# A nanobody against a protein-tyrosine-phosphatase

The surface this nanobody covers on its target, a protein-tyrosine-phosphatase, is a patchwork of helices, strand residues and loops, mixing hydrophobic side chains with charged ones.

Target sequence: MIKILFICHGNICRSPMAEFVLKDMVKTKNIQDQFFIASAATSTEEIGNPVHYGTRDKLAHYGISVAGKTAVRMKKQDYEAYDYLIGMDSANIRNMLRITGGDPSHKIYKLLEFAGSARDIADPWYTGNFDATYEDIVEGCEALLQGLQSTPPSPCKTKKPDEKEKKLPHSKSKN

Starting nanobody: DVQLVESGGGLVQPGGSLRLSCAASESIDDSFTMAWYRQGPGEQRELVAVIYSEDIIDYADSVKGRFTISRDNAKNMVYLLMSNLRPEDTAVYYCNRGPFGPWGQGTQVTVSS

Predicted structure:
Amino acid sequence: MIKILFICHGNICRSPMAEFVLKDMVKTKNIQDQFFIASAATSTEEIGNPVHYGTRDKLAHYGISVAGKTAVRMKKQDYEAYDYLIGMDSANIRNMLRITGGDPSHKIYKLLEFAGSARDIADPWYTGNFDATYEDIVEGCEALLQGLQSTPPSPCKTKKPDEKEKKLPHSKSKN
Amino acid sequence: DVQLVESGGGLVQPGGSLRLSCAASESIDDSFTMAWYRQGPGEQRELVAVIYSEDIIDYADSVKGRFTISRDNAKNMVYLLMSNLRPEDTAVYYCNRGPFGPWGQGTQVTVSS
């Protein structure tokens, strides 16, 4: 099982869009059982709020529901819980490193790096352009999934002596 | 598509210094994440240093204060300056771009008296 956490500033526009786009992609391929996909924020500003209507409406156009998702904060323990921690822009990377205290297993990336680009994905909260953000997120998610299916990703692994059966930290958030 | 070639390895005494170079066949501008890894005898490959976009940098704890990663975008080069070398730094060093490769062939660093 590959565990993926998408991160943006507020967890209402970009990272929920990426979460549900990738969830839809793996479901369409009937490989959803191989993945655990979630999203979180680097800030506290939107915690508890639903997905932004611009993201919700954009995804609804493609038959993708975001019902039940609320914004949650990324936590330090997420570094050990996930295989990939994927931000949308360079500010997300900087803030993720601050939260985790480093990246010794090299799990932290910007989404478009998987597509061979280091461009930032613009925050549609400020641009108003959910179409452009969607196109970038689809490009990144397609490349991420293609790479995960073709190439072993992890250069640094640690074996855990005991696997806990409890749910992951960001399966759902209240507050 | 991108080819990476490491160089600058060699035999050095403990306490010595080396500068490793990674030459890229295509642009590796400051927007790409570049990293150095190493693999010692019988060990798994481990991260040594990473330089993210906007020159955000992180180091493995074992090399903090002794190693410095940098890049020269005009020359498509990434460097690893290694100082105060120890026998446990003996490894093949690899540079890498992106989460799925490519990888270079590596350059051997041997720290021995």

Residues are numbered sequentially along each chain, without an antibody numbering scheme. All structures and changes in binding described here are predictions, not measurements. Each design mutates the reference, meaning the best nanobody so far, and is compared with it.

## Glu54 to Gly

Q: Does Glu54 to Gly, in CDR2, sacrifice binding strength?

A: Yes, predicted strength drops, so the starting nanobody remains the reference. Glu54 touches the target's Ser90 and forms a salt bridge with Arg94, though it also lies near the like-charged Asp120. Glycine makes no lasting contact. Lost interactions or a more flexible loop could be responsible.

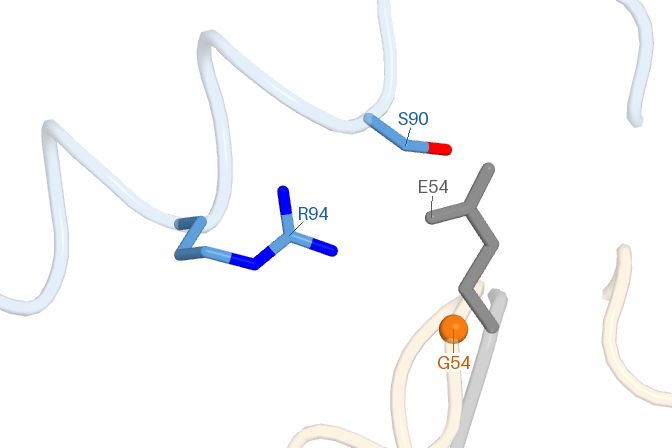
Glu54 to Gly beside Ser90 and Arg94, with the old side chain gray, the new residue orange and target residues blue. Only one of the repeated predictions is pictured each time, with dashes for its possible hydrogen bonds; the text counts only contacts that most of the models share.

## Phe32 to Leu and Glu54 to Lys

Q: Is the variant with Phe32 to Leu in CDR1 and Glu54 to Lys in CDR2 a weaker or stronger partner?

A: Stronger, by prediction, and it becomes the reference. Leu32 keeps phenylalanine's contacts with the target's Ser117 and Ala118 and adds Glu113, to which the nanobody's Thr33 gains a backbone hydrogen bond. Lys54 finds no steady partner, so the Arg94 salt bridge seems dispensable. Neither mutation can be credited alone.

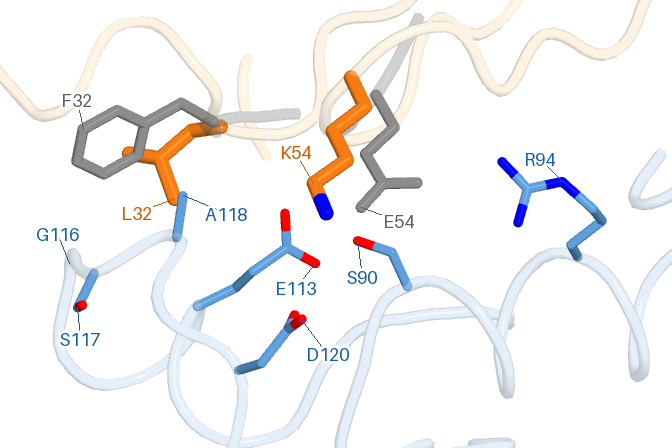
Phe32 to Leu and Glu54 to Lys, with target residues including Arg94, Glu113, Ser117 and Ala118.

## Leu32 to Gly

Q: Does binding rise after Leu32 to Gly?

A: No, predicted binding falls sharply. The nanobody adopts a different pose, where Gly32 only grazes the target's Asp103. Leucine's bulk against Glu113, Ser117 and Ala118 probably helps seat CDR1.

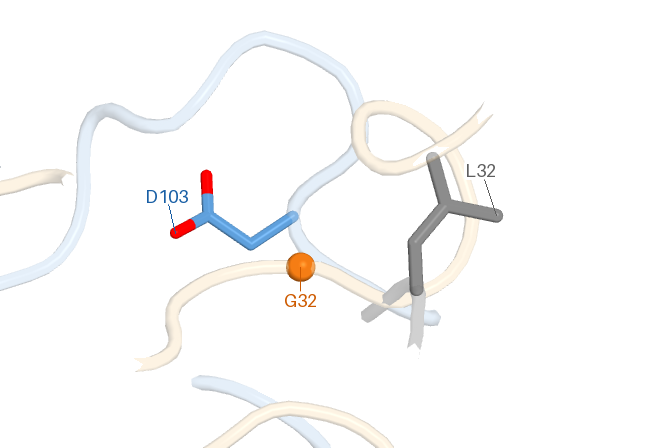
Leu32 to Gly near Asp103, with the old binder laid onto the new pose.

## Asp29 to Thr

Q: Does Asp29 to Thr, in CDR1, cost binding strength?

A: Yes, the predicted loss is large. Asp29 rests against the target's Ala118, whereas the threonine variant cannot be placed reliably. That modest contact hardly explains so large an effect.

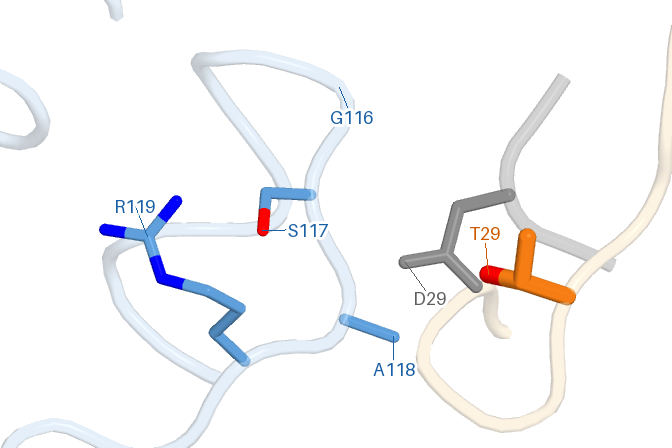
Asp29 to Thr near Ser117, Ala118 and Arg119, with the variant laid onto the earlier pose.

## Pro99 to Ile

Q: Does Pro99 to Ile, in CDR3, make a weaker or stronger partner?

A: Much weaker, the prediction suggests. Pro99 lies against the target's aromatic Tyr109 and Phe114, but with isoleucine no trustworthy pose emerges. Both side chains are hydrophobic, so proline's compact ring or its restraint of the backbone may be what matters.

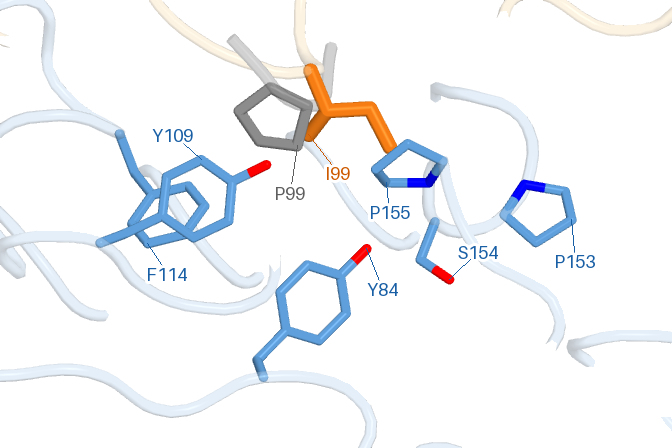
Pro99 to Ile beside Tyr84, Tyr109 and Phe114.

## Asp58 to Tyr

Q: Does binding increase after Asp58 to Tyr, in CDR2?

A: Yes, predicted binding rises, making this the new reference. Asp58 touches the target's Leu97 and Gly102 and hydrogen-bonds to the backbone of Asp103. In a shifted pose, Tyr58 lies along Gly102, Asp103 and Pro104, while the nanobody's Phe100 reaches the target's Leu144. A broad, neutral ring plausibly suits this loop better than a negative charge beside Asp103.

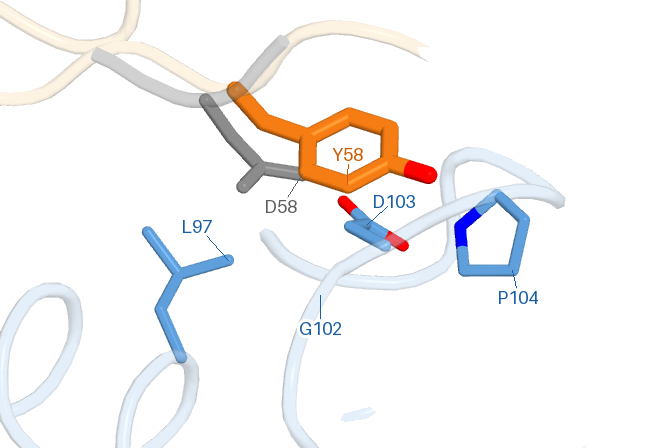
Asp58 to Tyr with Leu97, Gly102, Asp103 and Pro104.

## Ile57 to Ala

Q: Does Ile57 to Ala, in CDR2, give up binding strength?

A: No, predicted strength is roughly preserved, and the reference keeps isoleucine. Neither side chain consistently touches the target. Nearby, the nanobody's Ser53 hydrogen-bonds to the target's Ser90 and Lys110, without evident benefit.

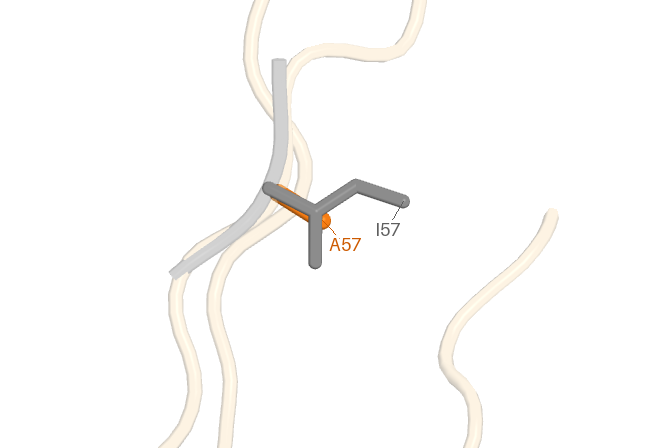
Ile57 to Ala, with no target residue close enough to draw.

## Tyr52 to Leu

Q: Is the CDR2 variant Tyr52 to Leu a weaker or stronger partner?

A: Far weaker, it appears from the model. Tyr52 nestles against the target's Ile93, Leu97 and Ile108 and hydrogen-bonds to Asp103. Leucine retains only Ile93, and the pose shifts. Hydrophobicity alone seems insufficient without tyrosine's reach and hydroxyl.

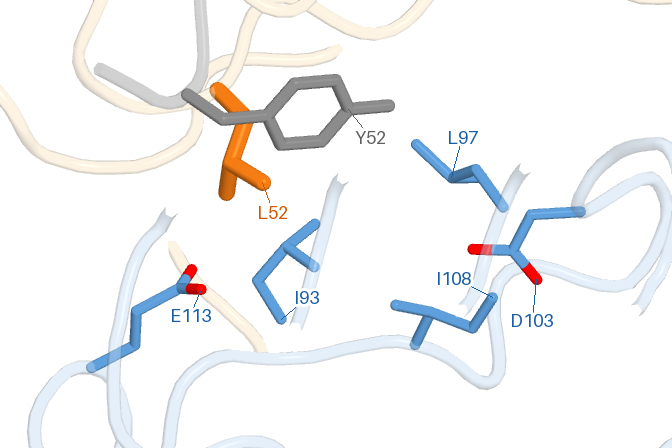
Tyr52 to Leu among Ile93, Leu97, Asp103 and Ile108.

## Phe100 to Trp

Q: Does binding rise after Phe100 to Trp, in CDR3?

A: No, predicted binding stays about level, and phenylalanine is retained. Despite a shifted pose, tryptophan covers the same target residues Phe114, Leu144, Gly147 and Leu148, though it misses Thr151. This hydrophobic patch apparently accepts either ring.

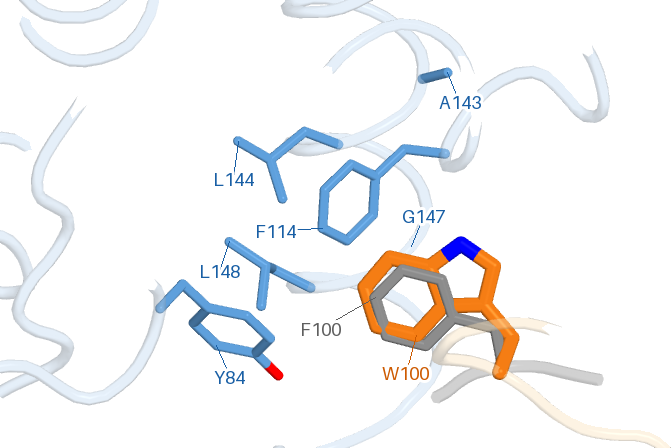
Phe100 to Trp by Phe114, Leu144, Gly147 and Leu148, with the old binder laid onto the new pose.

## Thr33 to Tyr

Q: Does Thr33 to Tyr, in CDR1, sacrifice binding strength?

A: Yes, computed strength declines. Thr33 hydrogen-bonds to the target's Glu113 through both side chain and backbone. Tyrosine instead bonds to His106 and leans on Tyr109 and Glu113 as the pose shifts. Its wider contact apparently cannot replace threonine's bonds.

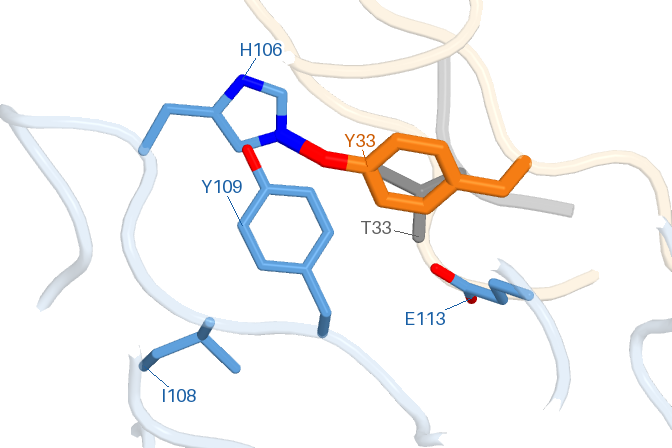
Thr33 to Tyr with His106, Tyr109 and Glu113.

## Tyr52 to Arg

Q: Is the Tyr52 to Arg variant a weaker or stronger partner?

A: Much weaker, as modelled. Arginine forms a salt bridge with the target's Asp103 but abandons Ile93, Leu97 and Ile108, and the pose moves. Charge pairing seems a poor substitute for covering those hydrophobic side chains.

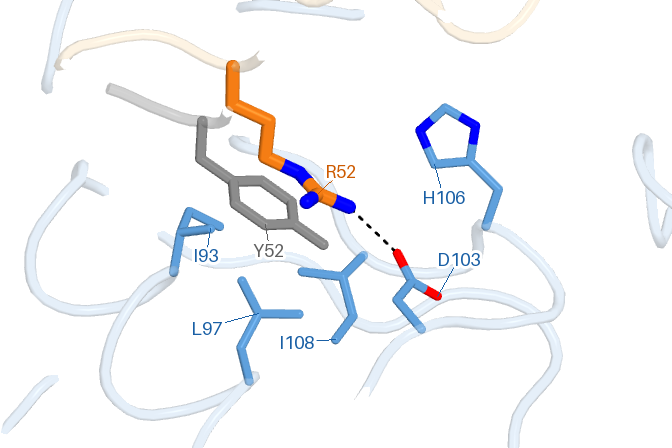
Tyr52 to Arg near Ile93, Leu97, Asp103 and Ile108.

## Phe100 to Thr

Q: Does binding go up after Phe100 to Thr?

A: No, it is predicted to fall. The pose shifts, and threonine merely brushes the target's Phe114 and Gly147, losing Leu144, Leu148 and Thr151. It is probably too small and polar for a patch that both aromatic rings can cover.

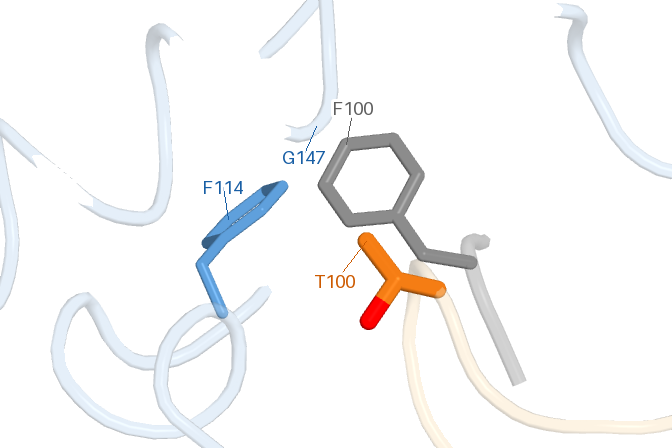
Phe100 to Thr near Phe114 and Gly147, with the old binder laid onto the new pose.

## Leu32 to Ile and Tyr58 to Ile

Q: Do Leu32 to Ile and Tyr58 to Ile together cost binding strength?

A: Yes, predicted strength drops steeply. In a shifted pose, Ile32 keeps the target's Ala118 but loses Glu113 and Ser117, and the nanobody's Thr33 loses its backbone bond to Glu113. Ile58 touches the target's Leu97 and Asp103 but leaves Gly102 and Pro104. Isoleucine's early branching may fit poorly, though the blame cannot be divided between the mutations.

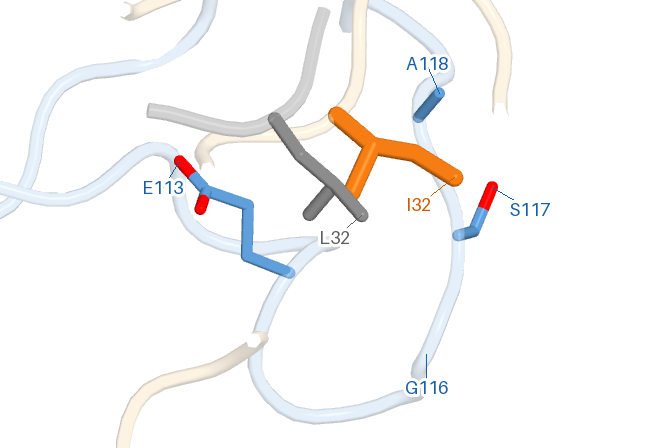
Leu32 to Ile beside Glu113, Ser117 and Ala118.

## Ser31 to Asp

Q: Does Ser31 to Asp, in CDR1, make a weaker or stronger partner?

A: Stronger, the prediction indicates, and it becomes the reference. Serine skims the target's Ala118, and aspartate only skims Glu113 and Ala118, so direct contact explains little. The effect may be indirect: the nanobody's Asp29 now reaches the target's Ser117. The nanobody's Ser53 also bonds to Ser90 and Lys110, although those bonds accompany level outcomes in earlier designs.

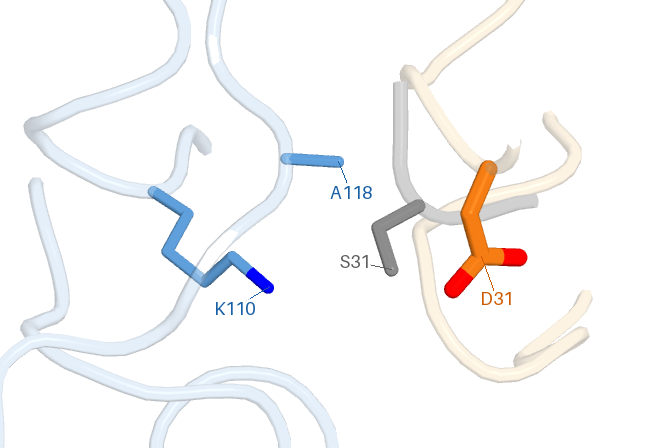
Ser31 to Asp with Lys110 and Ala118.

## Tyr52 to Arg and Phe100 to Arg

Q: Does binding rise after Tyr52 to Arg combined with Phe100 to Arg?

A: No, predicted binding plunges, and no dependable pose is found. Charged side chains replace the rings covering the target's hydrophobic patches around Leu97 and Phe114. Arg52 is already very unfavorable alone, so the part played by Arg100 is unknown.

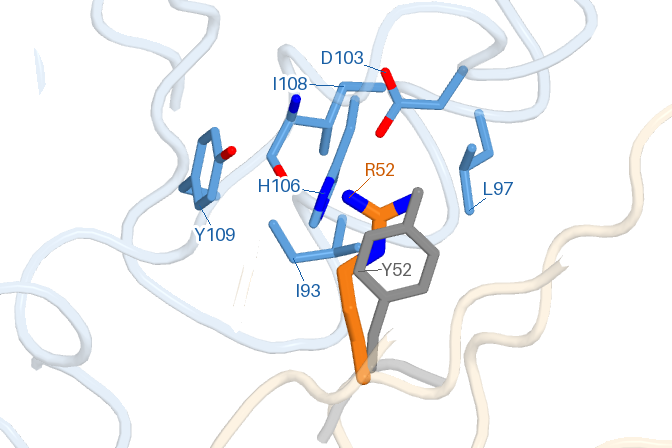
Tyr52 to Arg near Ile93, Leu97, Asp103 and Ile108, with the variant laid onto the earlier pose.

## Ser53 to Arg

Q: Does Ser53 to Arg, in CDR2, sacrifice binding strength?

A: Yes, modelled strength decreases. Serine hydrogen-bonds to the target's Ser90 and Lys110, while arginine keeps only Ser90. A long, positive side chain probably sits poorly near Lys110. A new salt bridge from the nanobody's Asp55 to the target's Arg94 does not make up the difference.

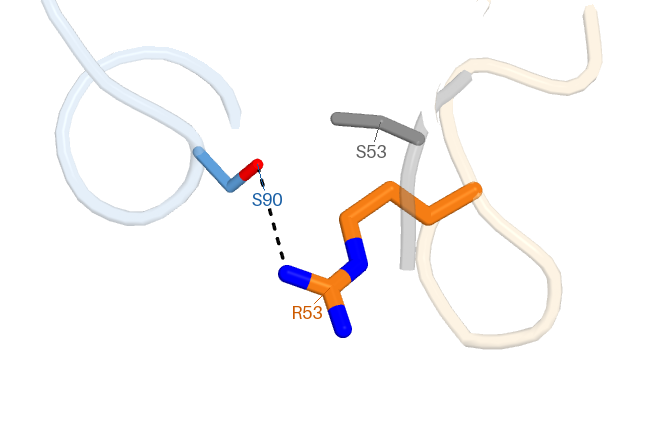
Ser53 to Arg beside Ser90, with the old binder laid onto the new pose.

## Pro99 to Ser

Q: Is the Pro99 to Ser variant a weaker or stronger partner?

A: Weaker, going by the prediction. Serine still touches the target's Tyr109 and Phe114, even hydrogen-bonding to Tyr109, but loses proline's contact with Tyr84. CDR1 also loses hydrogen bonds to the target's Glu113 and Ala118. As with isoleucine, the missing ring may unsettle the wider fit.

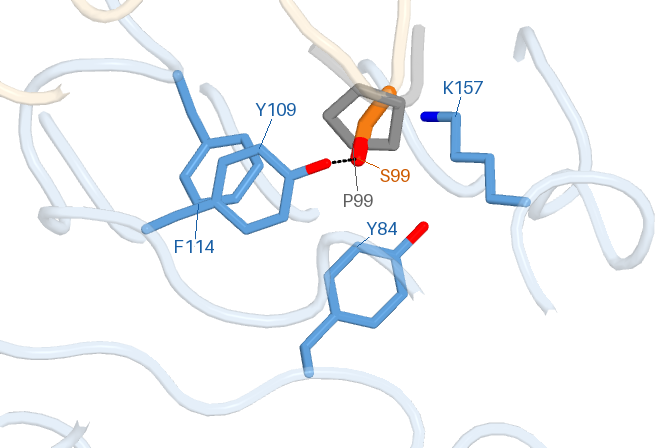
Pro99 to Ser with Tyr84, Tyr109 and Phe114.

## Thr33 to Asn

Q: Does binding improve after Thr33 to Asn?

A: No, it is expected to fall. Asparagine keeps the backbone bond to the target's Glu113 and adds bonds to His106 and the Ile108 backbone. Like tyrosine, however, it forfeits threonine's side-chain bond to Glu113, which may be the more valuable one. The nanobody's Leu32 also slips off the target's Gly116 and Ser117.

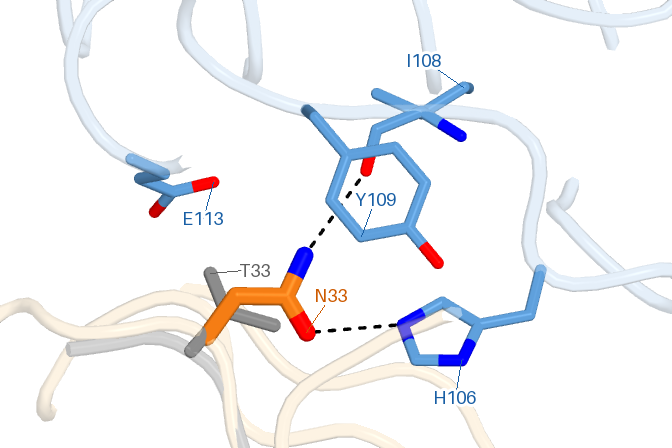
Thr33 to Asn with His106, Ile108, Tyr109 and Glu113.

## The final reference

The best design carries Ser31 to Asp, Phe32 to Leu, Glu54 to Lys and Asp58 to Tyr. It is predicted to bind far better than the starting nanobody, with a confidently modelled interface.

Final nanobody: DVQLVESGGGLVQPGGSLRLSCAASESIDDDLTMAWYRQGPGEQRELVAVIYSKDIIYYADSVKGRFTISRDNAKNMVYLLMSNLRPEDTAVYYCNRGPFGPWGQGTQVTVSS

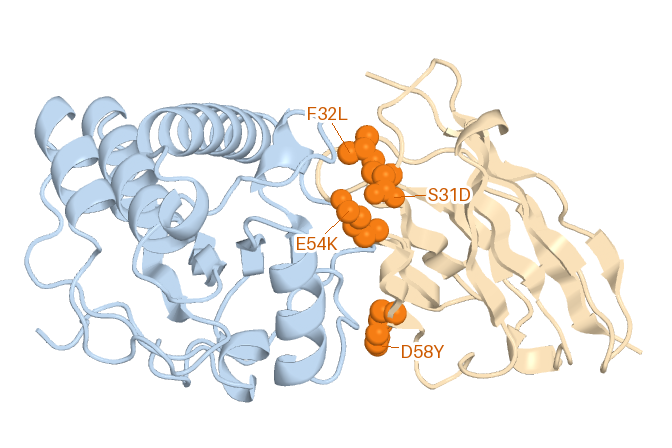
The whole final complex, with the target pale blue, the binder pale orange and side chains that differ from the start as orange spheres.

## What this target wants

The predictions favor aromatic rings on the target's hydrophobic patches. The nanobody needs tyrosine at 52 to cover Ile93, Leu97 and Ile108 while bonding to Asp103, and phenylalanine or tryptophan at 100 against Phe114, Leu144 and Leu148. Tyrosine at 58 suits the target's loop from Gly102 to Pro104, and proline at 99 suits its Tyr84, Tyr109 and Phe114.

Along the target's stretch from Glu113 to Ala118, the favored CDR1 has aspartates at 29 and 31, leucine at 32 and threonine at 33. A small serine at 53 fits between the target's Ser90 and Lys110, while position 57 tolerates alanine.

The predictions discourage glycine at 32 or 54, threonine at 29 or 100, leucine at 52, arginine at 52 or 53, and replacing Pro99 or Thr33. New hydrogen bonds and salt bridges do not appear to repay the loss of a close existing fit.